# Shaping a nanobody against a UbiX flavin prenyltransferase

The starting design is a 115-residue nanobody, modelled against a UbiX family flavin prenyltransferase from Desulfovibrio. Nothing here has been tested in an assay, so all structures and effects on binding are a model's predictions.

Target: MKRIIVGVSGASGMPLALCLLRHLAALPDVESHLILSPGAHAVLEAECGLAPSALHALADVSHDAACLGAAPASGSWQHDGMVVCPCSMSSLASIATGAGTNLLHRAADVTLKERRPLFLVPREIPLSRIHPRNTLWASEA

Starting nanobody: QVQLQESGGGLVQPGGSLRLSCAASGSSISGMVAGWYRQPPGKQREWVATITKLDNIHYADSVKGRFAISRDNAKNTVYLQMNDLKPEDTAVYYCNAYNLEDDSWGQGTQVTVSS

The predicted pose of the binder on its target:
Amino acid sequence: MKRIIVGVSGASGMPLALCLLRHLAALPDVESHLILSPGAHAVLEAECGLAPSALHALADVSHDAACLGAAPASGSWQHDGMVVCPCSMSSLASIATGAGTNLLHRAADVTLKERRPLFLVPREIPLSRIHPRNTLWASEA
Amino acid sequence: QVQLQESGGGLVQPGGSLRLSCAASGSSISGMVAGWYRQPPGKQREWVATITKLDNIHYADSVKGRFAISRDNAKNTVYLQMNDLKPEDTAVYYCNAYNLEDDSWGQGTQVTVSS
């Protein structure tokens, strides 16, 4: 049984998050763990017309982003990788600096420190912004 | 390939109860993600309840505390127990079950809650 953490942050791309969670739910050897950031609530409603409970229903286990004592915050709790999809620019910055304040950021920090795979999936970089390192920098860490 | 057949719908008074059944054939529903959806008259299909491959259970806020989803692997059947029914629960109810290979829907069963 592989444990995969899925972080969903406040960025465009909620249909991709739904697709990912649905796909993981279908894998017999995967236990999915959802952390939904507070910033994701409005984007989920705007893009999909869904309440947070609809995402929680696709995960095997859901963790409250405010609960810093939850298992994903501990390096001794064994997991096999983490995906942040979509990854907002603020979450990317928080993960990159280690200055995270919620469980999603803490779980990513633990994933990096324990040298487990971490994938950050940004939606799109606007043509007026040139931050290609934000997308690549976290995947290189 | 899994095939799904809903049954148990009907006309019921407000406050009444119904139990929907979703009988699966062709493949086992064990280890599949199963759920119930409904389509109210003139509206889009909406999610009602899910039972995951690990038997974790989730409900839409509108039905939480009144509906109960369950799975009987021996009978290859998913159930939706609906209690304290309200007129707004009137809809065609659909069963869905999926894994990597299958994503199947039943034909639907009508539930009408009318005073």

Numbering runs sequentially along each chain rather than following an antibody scheme. Residues belong to the nanobody unless marked as the target's.

The nanobody sits across two short target helices and the neighboring loops and strands. Over one helix, V33 in CDR1 touches target A25, while Y98, L100 and D103 in CDR3 cover target R22, A26 and L27. Framework residue W47 rests on the other, at target S53, A54 and A57. CDR2 reaches toward target P28, E31 and D60.

Each trial mutates the template, meaning the best design so far, and is compared with it.

## CDR2 and CDR3 across the site

Trial 1: What do T52Y and N56D do in CDR2?

Result: The pair ranks far worse, and the model cannot place the variant reliably. T52 only grazes target A57, A59 and D60, while N56 hydrogen-bonds to the backbone of target D60. Tyrosine may be too bulky, or the new aspartate may repel that acidic neighbor.

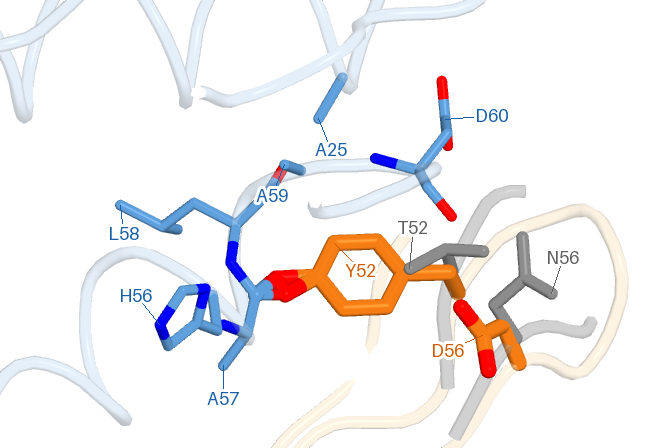
T52Y and N56D near target A57, A59 and D60, with old side chains gray, new ones orange and target residues blue. Here and below, any dashes link polar atoms that lie close in one sampled model; only those that persist from model to model count as bonds in the text.

Trial 2: How do L100R and D103S fare in CDR3?

Result: They are expected to hurt. L100 lies against target A26 and L27, and D103 forms a salt bridge with target R22. No dependable pose emerges, but trading an acid away while adding a positive charge seems a poor match for that arginine.

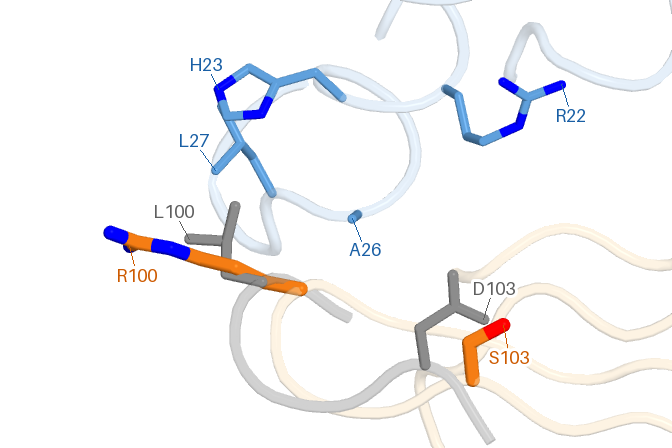
L100R and D103S beside target R22, A26 and L27.

Trial 3: What about N96R with Y98L, also in CDR3?

Result: The calculation disfavors them and leaves the pose uncertain. N96 sits at the fringe of target R22, where another arginine could be repelled. Leucine also removes the ring that Y98 lays against target R22 and A26.

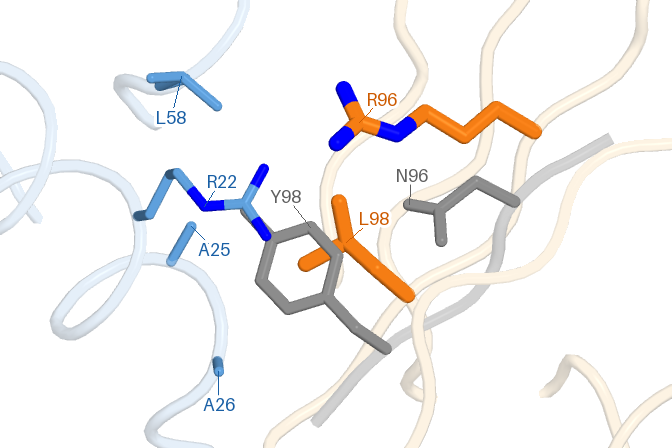
N96R and Y98L near target R22, A25 and A26.

Trial 4: What happens when L54F in CDR2 joins D103R in CDR3?

Result: This variant ranks worse, with no trustworthy pose. L54 contacts target E31 and D60, and D103 pairs with target R22. Turning that salt bridge into two facing positive charges is a plausible cost, though the mutations cannot be judged separately.

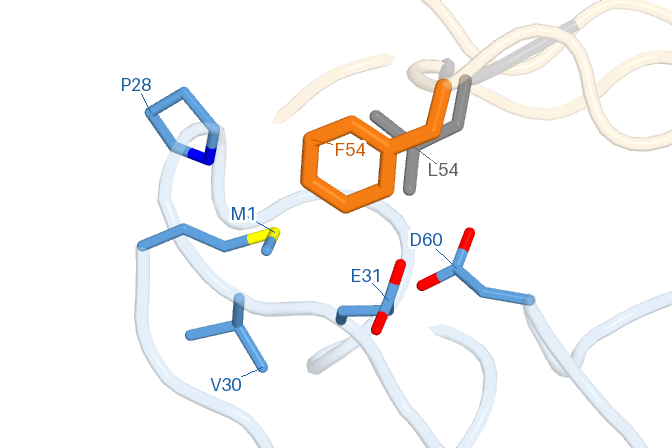
L54F among target M1, P28, E31 and D60.

Trial 5: What does N99M do alone in CDR3?

Result: It is expected to hurt. N99 merely brushes target A26, and the variant's placement is uncertain, so the contacts do not explain the loss.

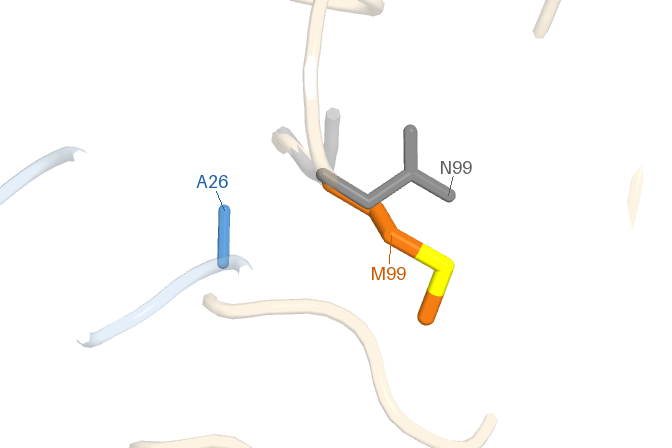
N99M near target A26, overlaid on the template's pose.

## CDR2 and the target's backbone

Trial 6: How does K53H change the design?

Result: The calculation strongly disfavors it and finds no reliable pose. K53 hydrogen-bonds to the backbone of target L24, A25 and V30, lies along target A25, L27 and P28, and forms a salt bridge with target D60. Lysine's charged tip suits the backbone oxygens exposed where a helix ends. Histidine, shorter and mostly neutral, probably cannot do the same job.

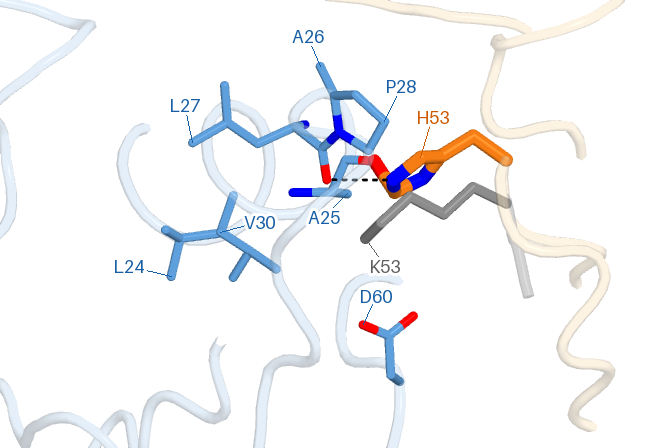
K53H amid target L24, A25, V30 and D60.

Trial 7: And K53D, together with L100M in CDR3?

Result: The design ranks far worse and cannot be placed with confidence. Aspartate would bring negative charge to the backbone oxygens and target D60 that K53 engages. That is the likelier problem, although methionine may also disturb the contact L100 makes with target A26 and L27.

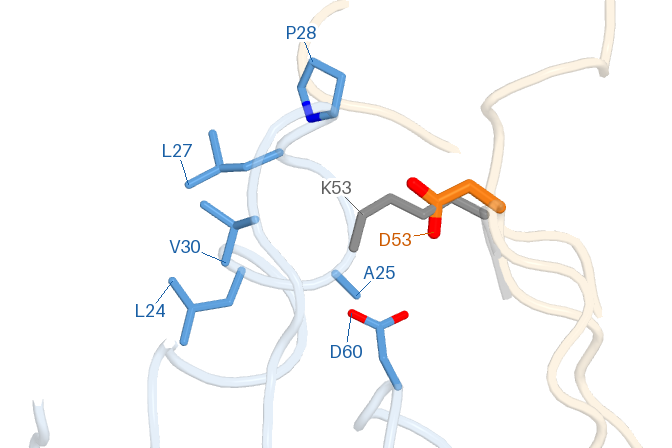
K53D near target L24, V30 and D60, overlaid on the template's pose.

Trial 8: What comes of N56W and H58R in CDR2?

Result: They are expected to hurt considerably. N56 bonds to the backbone of target D60, while H58 bonds to that of target A59 and touches target A57. Two larger side chains might crowd this stretch, but there is no firm pose to confirm it.

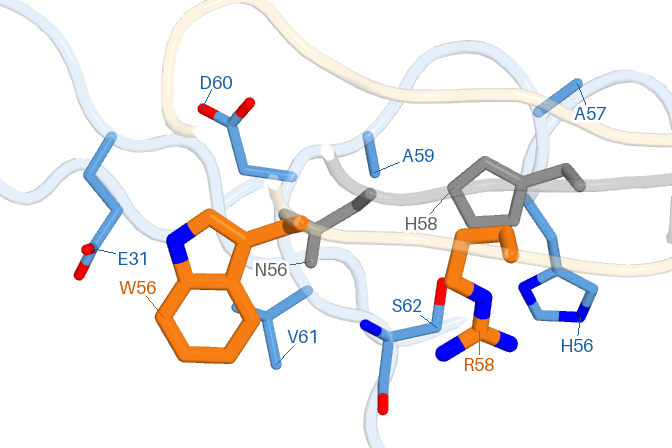
N56W and H58R along target A57, A59, D60 and V61.

## Position 98 and the CDR2 loop

Trial 9: How do Y98F and D103G perform in CDR3?

Result: Together they rank worse, and the pose is unresolved. Phenylalanine keeps the ring that meets target R22 and A26, dropping only a hydroxyl. Glycine gives up the salt bridge to target R22 and may loosen the loop.

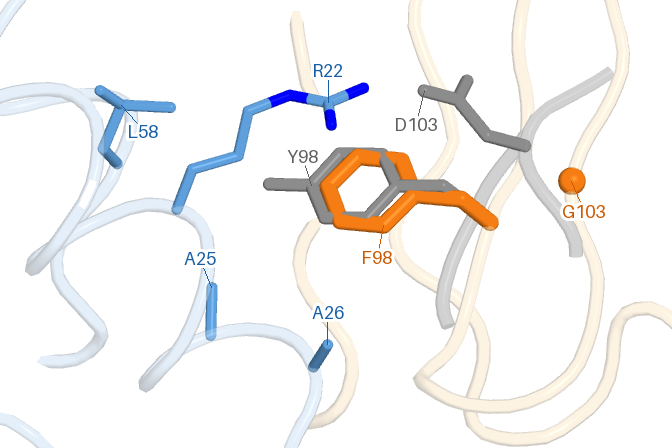
Y98F and D103G near target R22 and A26, overlaid on the template's pose.

Trial 10: What does Y98S do by itself?

Result: It is heavily disfavored by the calculation. The model settles on no convincing pose, but small, polar serine presumably cannot replace the broad surface that Y98 presents to target R22 and A26.

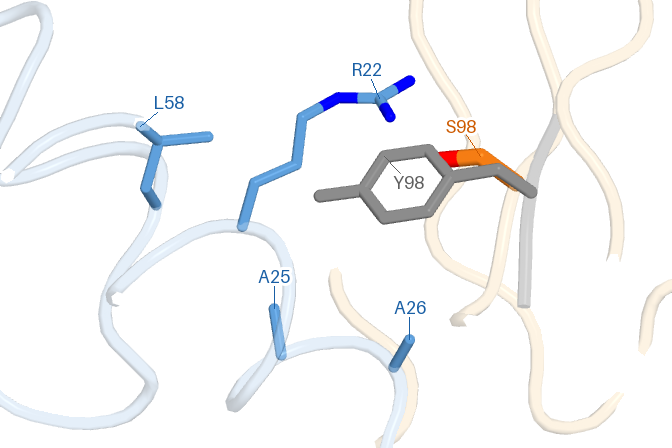
Y98S beside target R22, A25 and A26, overlaid on the template's pose.

Trial 11: What follows from T52Q and L54N in CDR2?

Result: The pair is expected to hurt, and its placement is doubtful. Glutamine lengthens a side chain already skimming target A57, A59 and D60. Asparagine removes the nonpolar bulk that L54 sets against target E31 and D60. Either could be responsible.

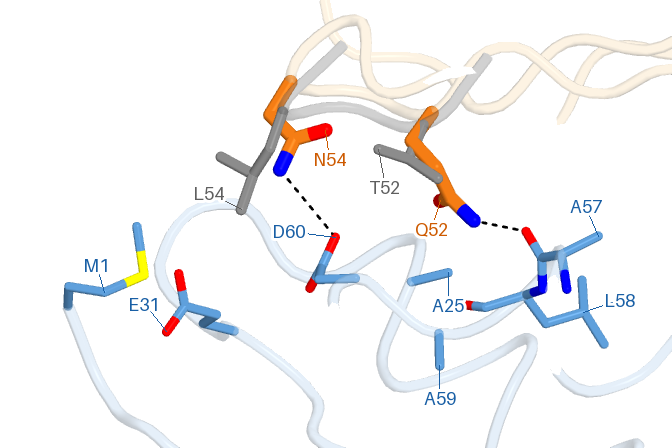
T52Q and L54N near target E31, A57, A59 and D60.

## Around target A25 and R22

Trial 12: What happens with V33F in CDR1 and Y98F in CDR3?

Result: The pair ranks far better and becomes the template. V33 touches only target A25, whereas F33 also reaches target L58, A59 and D60. F98 keeps target R22 and exchanges target A26 for A25 and L58. T50 gains a hydrogen bond to the backbone of target A57, as H58 loses its packing there.

Both rings now meet target A25 and L58, apparently forming a shared hydrophobic patch between the helices. Y98F also appears in trial 9, so its company evidently matters.

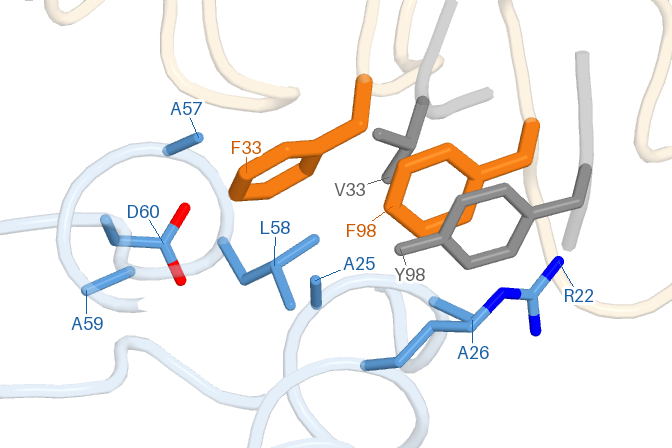
V33F and Y98F around target R22, A25, L58 and A59.

Trial 13: How does F33I compare with this template?

Result: It is expected to hurt greatly. Isoleucine retains target A25 but loses target L58, A59 and D60, leaving the same footprint as valine. Hydrophobicity alone seems insufficient without the ring's reach.

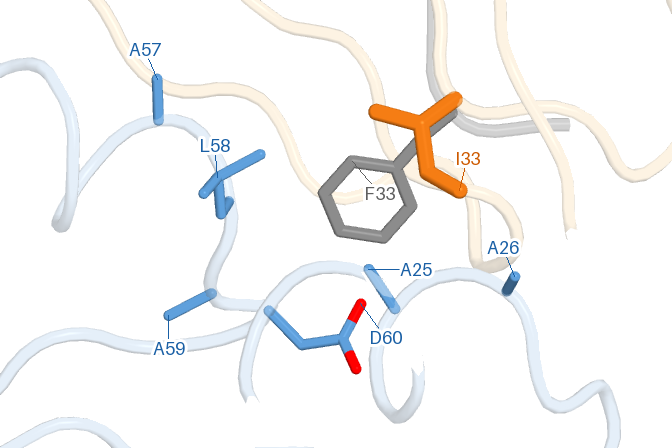
F33I facing target A25, L58, A59 and D60.

Trial 14: What do F98Y and D103N do in CDR3?

Result: The calculation strongly disfavors them. Y98 keeps target R22 and A25 but loses target L58, and neutral N103 only grazes target R22. Hydrogen bonds from T50, K53 and H58 to the backbone of target A57, L27 and D60, respectively, also disappear. The added hydroxyl, the missing charge or both may shift the whole nanobody.

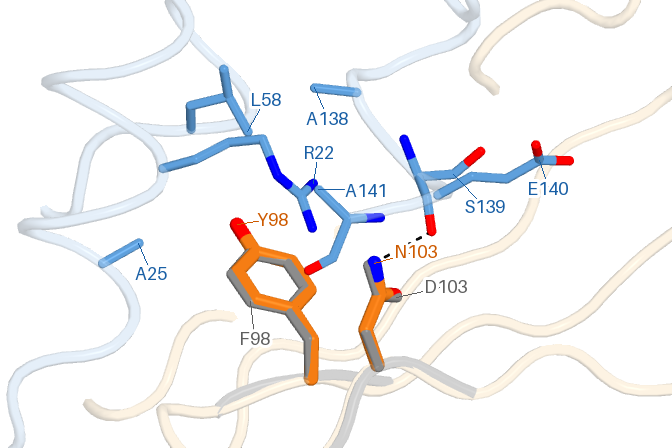
F98Y and D103N near target R22, A25 and L58, with the template overlaid on the new pose.

Trial 15: And F98Y paired with L54P in CDR2?

Result: This ranks far worse, with no credible pose. Tyrosine adds a polar group where F98 meets target R22, A25 and L58. Proline could distort CDR2 and sacrifice the contacts of L54 with target M1 and E31. Neither effect is isolated.

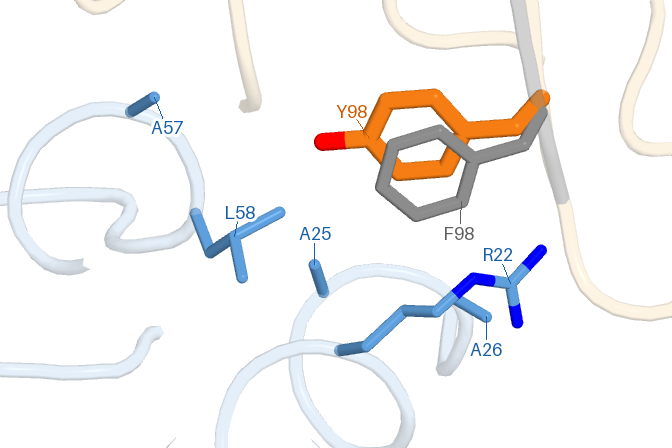
F98Y near target R22, A25 and L58, overlaid on the template's pose.

Trial 16: What is the effect of N99S and D103E in CDR3?

Result: They are expected to hurt. S99 brushes target A26 just as asparagine does, and E103 preserves the salt bridge with target R22. However, T50 and K53 lose their bonds to the backbone of target A57 and L27, and L100 slips off target L27. Perhaps the longer acid holds its partner at the expense of the wider fit.

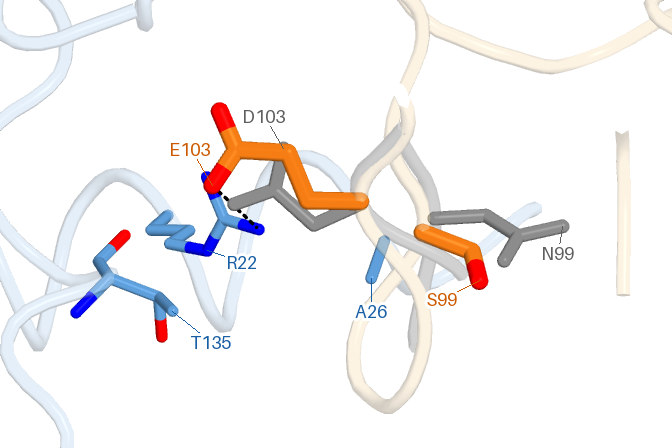
N99S and D103E near target R22 and A26, with the template overlaid on the new pose.

## CDR2 and the target's strands

Trial 17: What does N56R do on its own?

Result: The calculation favors it, and it is carried into the template. The hydrogen bond from N56 to the backbone of target D60 gives way to arginine lying against target V61. F33 meanwhile trades target D60 for A57. A long, positive side chain plausibly suits a surface bearing target E31 and D60, though no salt bridge from R56 appears at this stage.

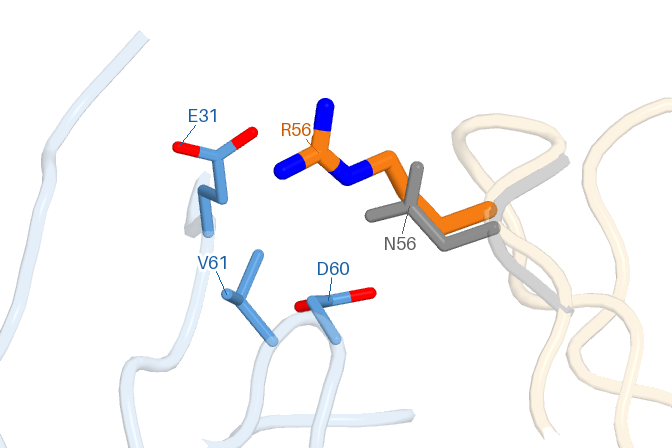
N56R beside target E31, D60 and V61.

Trial 18: How do L54F and H58K fare in CDR2?

Result: They rank better, and both are kept. L54 touches target M1 and E31, while F54 also spreads over target P28, D29, V30 and D60. K58 retains histidine's bond to the backbone of target A59, swaps that of target D60 for H56, and adds a bond to target S62. Broader packing and a flexible hydrogen-bond donor may both contribute. Unlike in trial 4, L54F here sits alongside an intact D103.

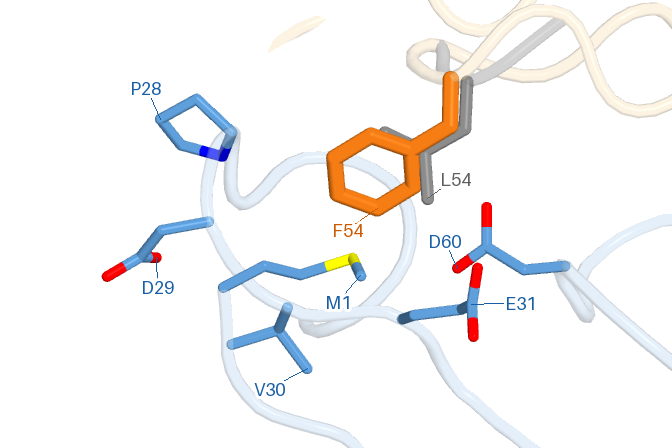
L54F against target M1, P28, D29, V30, E31 and D60.

## What this target wants from a binder

The best design carries V33F, L54F, N56R, H58K and Y98F. It ranks far better than the start, and its predicted interface is confident.

Final nanobody: QVQLQESGGGLVQPGGSLRLSCAASGSSISGMFAGWYRQPPGKQREWVATITKFDRIKYADSVKGRFAISRDNAKNTVYLQMNDLKPEDTAVYYCNAFNLEDDSWGQGTQVTVSS

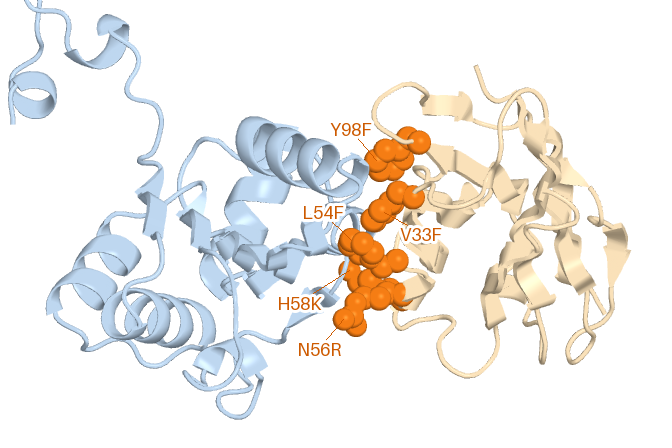
The final complex, with the target pale blue, the nanobody pale orange and side chains that differ from the start as orange spheres.

The predictions favor a hydrophobic center, with F33 and F98 meeting target A25 and L58. The evidence for a ring is direct at 33, where isoleucine falls well short. At 98, serine fares badly, and the preference for phenylalanine over tyrosine rests on paired mutations. Around this center, F54 covers the loop at target P28, L100 covers target A26 and L27, and Y37 and W47 rest on target A57.

The favored charges mirror the target's. K53 engages the helix end and target D60, R56 forms a salt bridge with target E31 in the final model, and K58 bonds to target H56, A59 and S62. Compact T50 and T52 add hydrogen bonds to target A57 and D60. On the other side, D103 pairs with target R22.

The predictions argue against replacing K53 or shrinking the rings at 33 and 98. More tentatively, since these changes never come alone, they discourage enlarging T52, putting asparagine or proline at 54, adding positive charge near target R22, or exchanging D103, even for glutamate.